# Fitting a minibinder to a Roadblock/LAMTOR2 domain

How does a binder grip an oily aromatic ring surrounded by positive charges? The ring favors shelter from water, while the nearby arginines and lysines need water or polar partners. This is the problem posed by a site on a Roadblock/LAMTOR2 domain-containing protein from Chloroflexota. Every structure and change in binding described here is predicted by computation, not measured.

Target sequence: MGMKDILASAIENVPGVKLAGVVGTDGLGVEMLLNDVDANFSKDVAEVELGGLAAAAAGAASRLKAGQVRDVAVETDNATYLASQIIPGYFAVLAVNGGGNLGRARFALKQLVVKLQDTL

Starting minibinder, 80 residues: SVEELEDFLDVVLSLGLEEGDVKMVQEYFELMKKKKDYKEQVQAFLDILDELEKHVDMSKISEENRELFQELKDYLKSLQ

The ring belongs to target Phe107, which meets Phe8 and Val11 from binder helix 1 and Leu68, Glu71, Leu72 and Tyr75 from helix 4. Binder Glu4 and Asp7 form salt bridges with target Lys110 and Arg106, respectively, and binder Asp10 hydrogen-bonds to target Asn101 and Gly103.

All substitutions are in the binder. Each variant is built on the template, the best design so far, and compared with it.

## Around the target's aromatic ring

Q: Can p.Phe8Gln with p.Tyr75Trp be regarded as beneficial for engagement of the target?

A: No, the pair is predicted to be highly detrimental. Both original rings rest against target Phe107, and Tyr75 also meets target Lys110. The variant cannot be placed reliably, so its contacts are unknown. Polar glutamine or bulky tryptophan could each disturb this aromatic cluster.

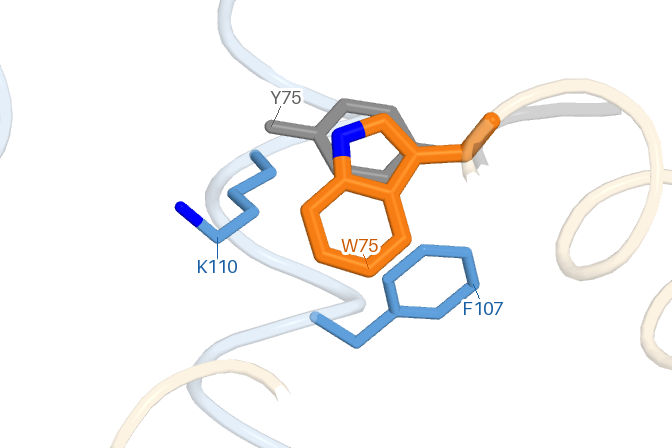
The p.Tyr75Trp substitution beside target Phe107 and Lys110, with the old side chain gray, the new one orange and target residues blue. In every panel, a dashed line is a polar contact in that particular model; the discussion ignores those that don't recur across predictions.

Q: Would the p.Phe8Val variant bind the target less well than the template?

A: Yes, it is predicted to bind far less well. No dependable binding arrangement emerges. Valine is still hydrophobic, so oiliness alone seems insufficient: position 8 probably needs the reach or flat face of a ring to meet target Phe107.

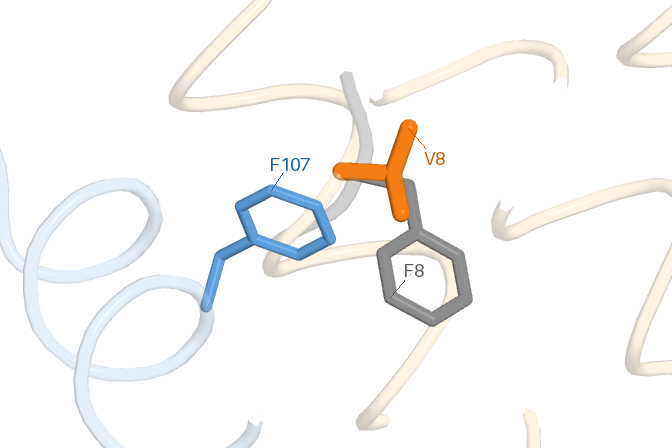
The p.Phe8Val substitution beside target Phe107.

Q: Which direction does affinity for the target move with p.Leu68Trp?

A: Sharply downward, by prediction. Binder Leu68 lies against target Arg104 and Phe107, whereas the variant finds no convincing fit. Tryptophan's double ring may be too large for this space.

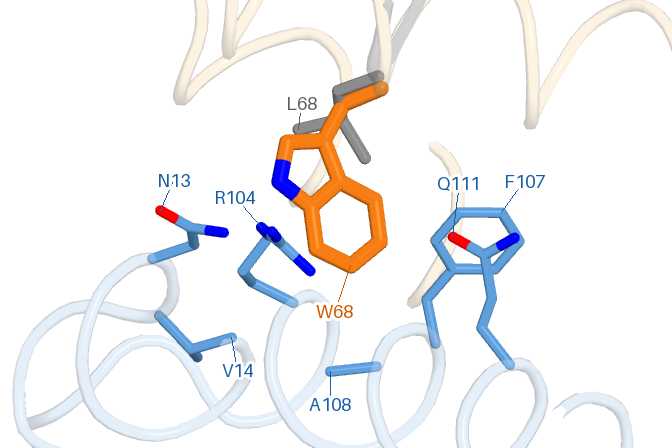
The p.Leu68Trp substitution among target residues including Asn13, Arg104 and Phe107.

Q: Do p.Asp7Glu, p.Asp10Asn, p.Leu68Glu and p.Leu72Phe together benefit engagement?

A: No, they are computed to be very harmful, and the complex becomes uncertain. They lengthen the acid paired with target Arg106, neutralize the one beside target Gly103, and bring charge and bulk toward target Phe107. No single substitution can be blamed.

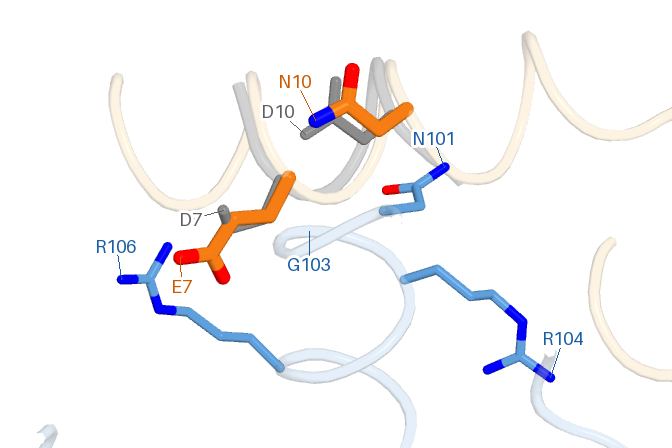
The p.Asp7Glu and p.Asp10Asn substitutions near target Asn101, Gly103, Arg104 and Arg106.

Q: Would a variant with p.Val11Trp and p.Ser14Gln bind less well than the template?

A: Yes, much weaker binding is expected. Binder Val11 nestles against target Arg104 and Phe107, while Ser14 only grazes target Asn101 and Arg104. Both replacements are larger, so crowding is plausible, although no trustworthy structure confirms it.

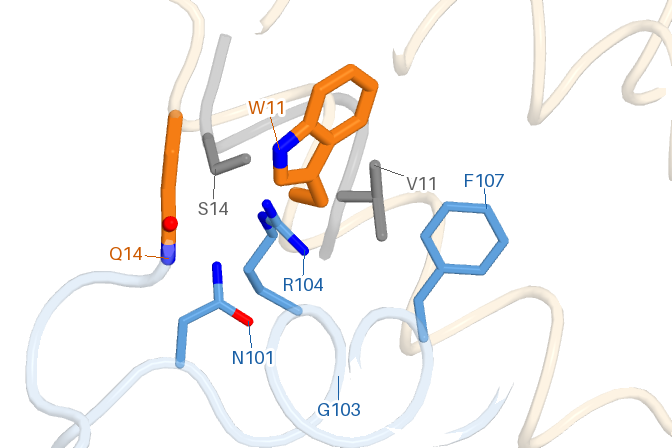
The p.Val11Trp and p.Ser14Gln substitutions near target Asn101, Gly103, Arg104 and Phe107.

Q: Which way does affinity move with p.Asp7Asn, p.Glu64Asp, p.Glu71Asp and p.Leu72Ala?

A: Predicted affinity falls steeply, leaving the new contacts unresolved. Asparagine lacks the charge for a salt bridge to target Arg106, and shortening binder residues 71 and 72 may uncover target Phe107. Binder Glu64 has only a faint contact with target Asn13 to lose.

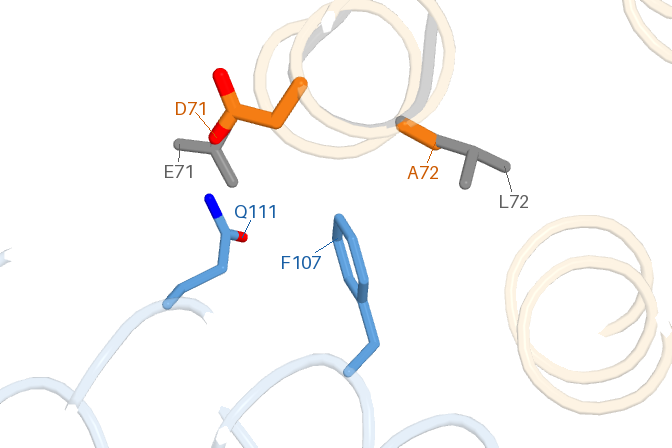
The p.Glu71Asp and p.Leu72Ala substitutions near target Phe107 and Gln111.

## Helix 1 and its neighbors at the charged rim

Q: Can p.Glu3Arg be regarded as beneficial for engagement?

A: Yes, it is predicted to be beneficial, and this variant becomes the template. Binder Glu3 has no lasting target contact, while Arg3 sits near target Arg106. Like charges ordinarily repel, so the contacts do not explain the gain.

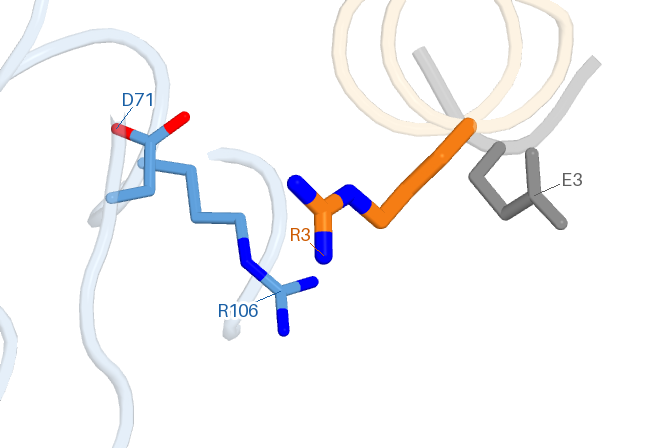
The p.Glu3Arg substitution near target Asp71 and Arg106.

Q: Would a variant with p.Arg3Tyr, p.Asp7Ala, p.Asp10Thr and p.Glu71Gln bind less well?

A: Yes, far less well in the prediction, with no settled position on the target. It gives up the newly acquired Arg3 and the acids facing target Arg106, Gly103 and, more loosely, Lys115. Losing negative charge opposite a positive surface is one likely cost.

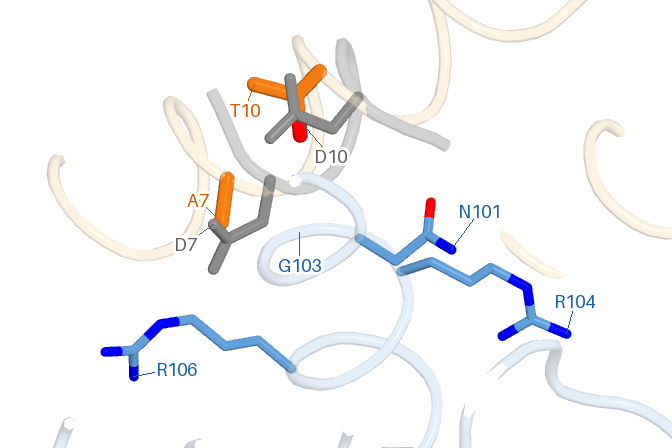
The p.Asp7Ala and p.Asp10Thr substitutions near target Asn101, Gly103, Arg104 and Arg106.

Q: Which direction does affinity move with p.Val11Phe?

A: Far downward, as computed. Valine's fit against target Arg104 and Phe107 gives way to an uncertain complex. This substitution stands alone, which strengthens the inference that binder position 11 has little room for a ring.

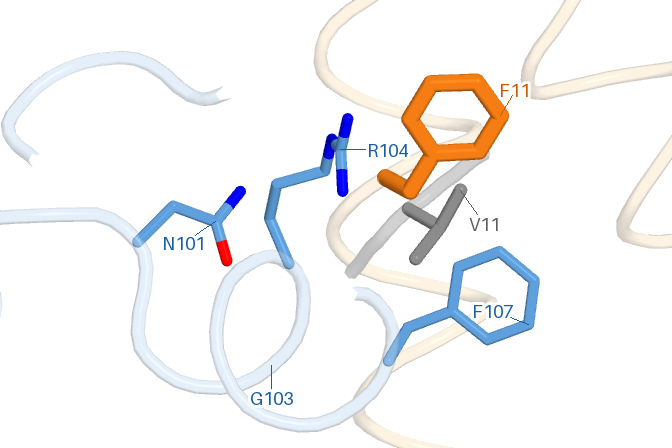
The p.Val11Phe substitution near target Asn101, Gly103, Arg104 and Phe107.

Q: Is p.Asp7Gln with p.Tyr75Trp beneficial for engagement?

A: No, it is modelled as strongly detrimental, and no clear interface results. Glutamine removes the charge paired with target Arg106, while tryptophan enlarges the ring against target Phe107 and Lys110. Neither variant containing Trp75 isolates its effect.

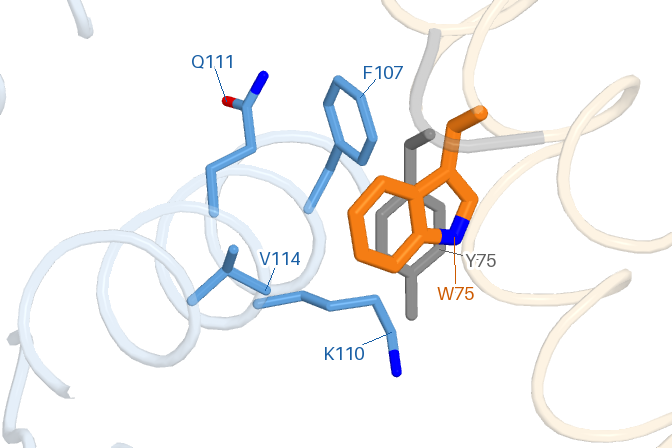
The p.Tyr75Trp substitution near target Phe107, Lys110, Gln111 and Val114.

Q: Would a variant with p.Glu4Asp, p.Asp7Thr, p.Asp10Tyr and p.Leu72Phe bind less well?

A: Yes, predicted binding is much poorer, and its geometry is doubtful. The shorter Asp4 may struggle to reach target Lys110, and Thr7 offers target Arg106 no charge. The new rings could also crowd target Gly103 and Phe107.

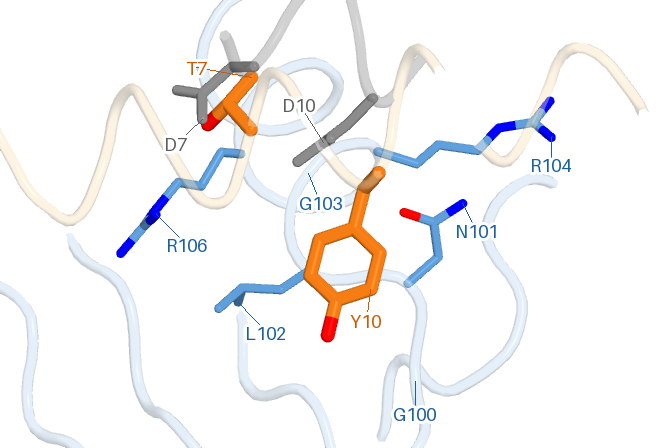
The p.Asp10Tyr and p.Asp7Thr substitutions near target residues including Asn101, Gly103 and Arg106.

Q: Where does affinity go with p.Asp7Trp?

A: Steeply downward in the prediction, with no reliable placement. Binder Asp7 tucks against target Gly103 while pairing with target Arg106. A small acid seems to suit that spot, although tryptophan changes both size and charge, so either could matter.

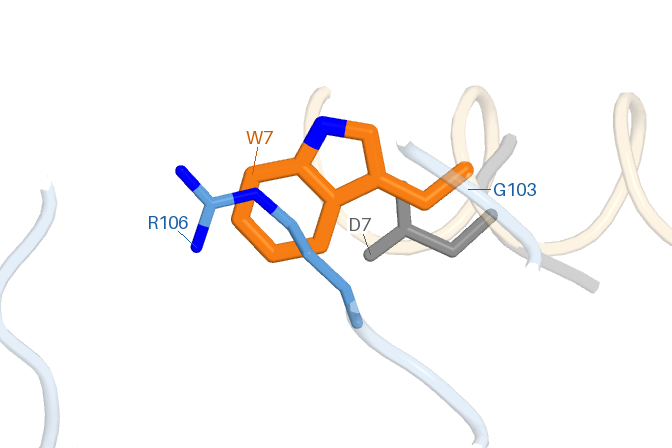
The p.Asp7Trp substitution beside target Gly103 and Arg106.

Q: Can p.Asp10Ser with p.Leu68Ile be regarded as beneficial?

A: No, the pair is predicted to be roughly inconsequential, so the template stays. Ser10 keeps the hydrogen bond from its backbone to target Asn101 and still lies against target Gly103. Ile68 retains target Phe107 but leaves target Arg104, which now hydrogen-bonds to binder Ser14 and Asn65. Binder Glu71 also gains a salt bridge to target Lys115. New polar contacts need not bring a net gain, perhaps because they replace bonds to water.

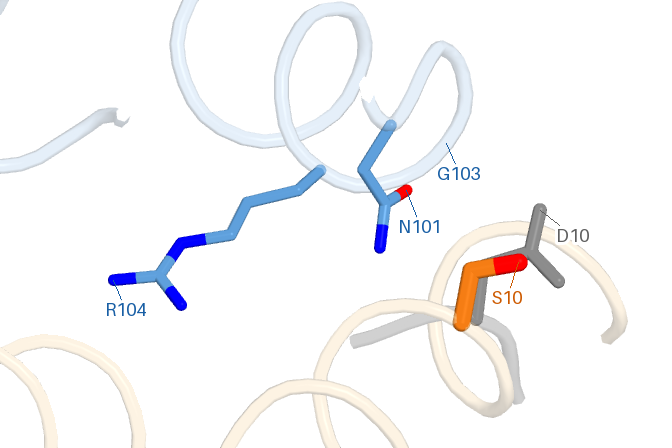
The p.Asp10Ser substitution near target Asn101, Gly103 and Arg104.

Q: Would a variant with p.Glu4Asp, p.Asp7Gly, p.Phe8His and p.Val11Met bind less well?

A: Yes, it is expected to bind far less well, and its contacts cannot be assigned. The binder's partners for target Lys110, Arg106 and Phe107 change at once. Flexible glycine may also loosen helix 1.

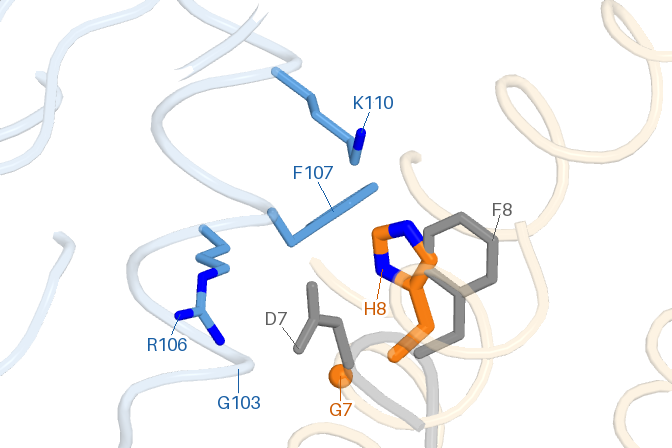
The p.Asp7Gly and p.Phe8His substitutions near target Gly103, Arg106, Phe107 and Lys110.

## Helix 4 and the edge of the site

Q: Which direction does affinity move with p.Glu64Pro and p.Leu68Ala?

A: Upward, by prediction, and both enter the template. Pro64 rests against target Asn13, where Glu64 has no persistent contact. Ala68 gives up leucine's contact with target Phe107 and only brushes target Arg104. That arginine hydrogen-bonds to binder Ser14 and Asn65, while binder Glu71 pairs with target Lys115.

These polar links also appear in the Ser10/Ile68 variant without a gain, so they are probably not the whole explanation. The proline contact or the room left by alanine may help, but neither is tested alone.

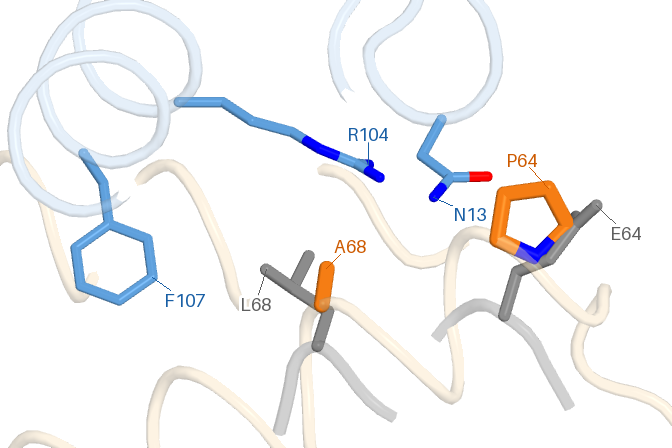
The p.Leu68Ala and p.Glu64Pro substitutions near target Asn13, Arg104 and Phe107.

Q: Are p.Leu5Phe, p.Leu31Glu, p.Met58Phe and p.Glu67Lys together beneficial for engagement?

A: Yes, they are computed to be beneficial, and all are carried forward. Binder positions 5, 31 and 58 make no sustained target contact before or after. Lys67 trades glutamate's hydrogen bond to target Asn13 for glancing contact with target Ser9 and Asn13. The contacts leave this gain unexplained, though an effect on the binder's own fold is possible.

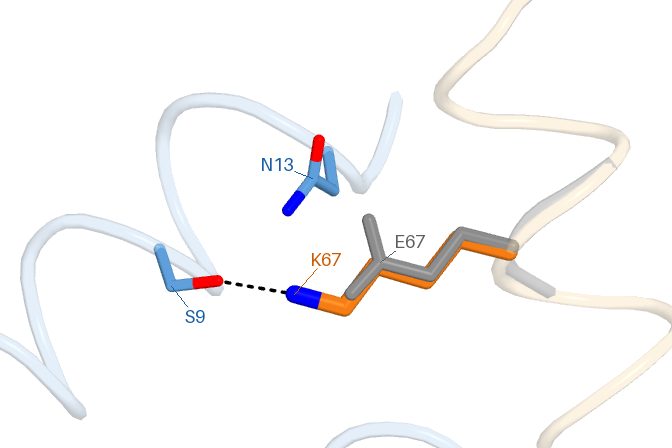
The p.Glu67Lys substitution near target Ser9 and Asn13.

Q: Would a variant with p.Phe8Val, p.Asp10Leu, p.Pro64Ile and p.Ala68Glu bind less well than the template?

A: Yes, predicted binding is far weaker, with no credible arrangement. Val8, already damaging alone in the starting design, may be enough. In addition, leucine's side chain cannot hydrogen-bond to the backbone of target Gly103, and the binder residues facing target Asn13 and Arg104 grow larger.

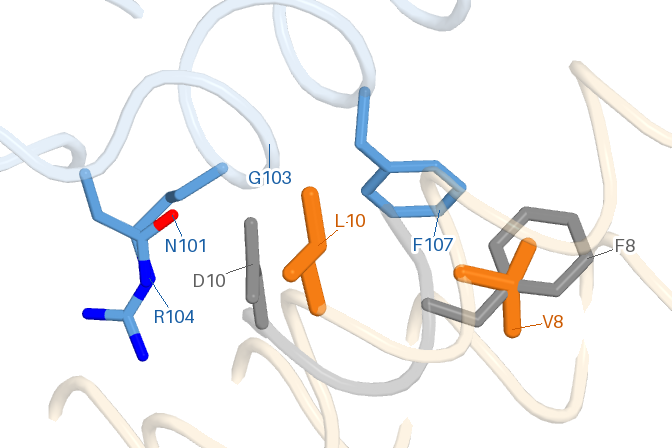
The p.Asp10Leu and p.Phe8Val substitutions near target Asn101, Gly103, Arg104 and Phe107.

## The whole interface

The best design carries p.Glu3Arg, p.Leu5Phe, p.Leu31Glu, p.Met58Phe, p.Glu64Pro, p.Glu67Lys and p.Leu68Ala. It is predicted to bind far better than the starting design, with a confidently modelled interface.

Final sequence: SVREFEDFLDVVLSLGLEEGDVKMVQEYFEEMKKKKDYKEQVQAFLDILDELEKHVDFSKISEPNRKAFQELKDYLKSLQ

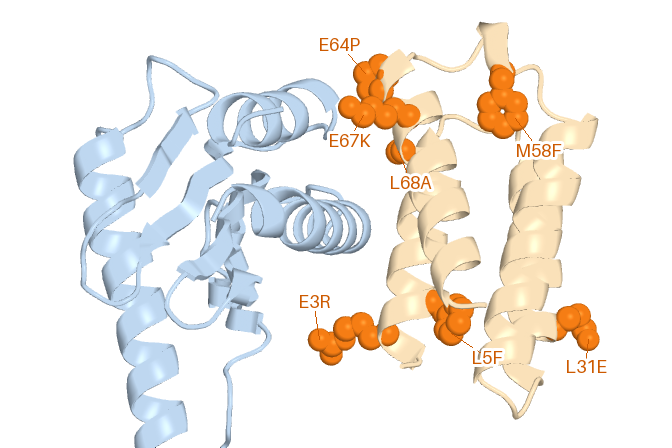
The final complex, with the target pale blue, the binder pale orange and side chains that differ from the start as orange spheres.

The predictions favor a closely fitted hydrophobic cradle for target Phe107: an aromatic ring at binder position 8 and a compact side chain at 11, supported by Leu72 and Tyr75, whose separate contributions are untested. Around it, they favor acids at binder positions 4, 7 and 71, facing target Lys110, Arg106 and Lys115, with the clearest evidence for Asp7. A small polar residue at position 10 appears to suit target Asn101 and Gly103.

At the edge, they favor binder Pro64 together with Ala68, with Ser14 and Asn65 serving as hydrogen-bond partners for target Arg104. They also favor Arg3 and the group of Phe5, Glu31, Phe58 and Lys67, for reasons the contacts do not reveal. They argue most directly against shrinking Phe8 to valine, trading Asp7 for a bulky neutral residue, and placing large rings at binder positions 11 or 68.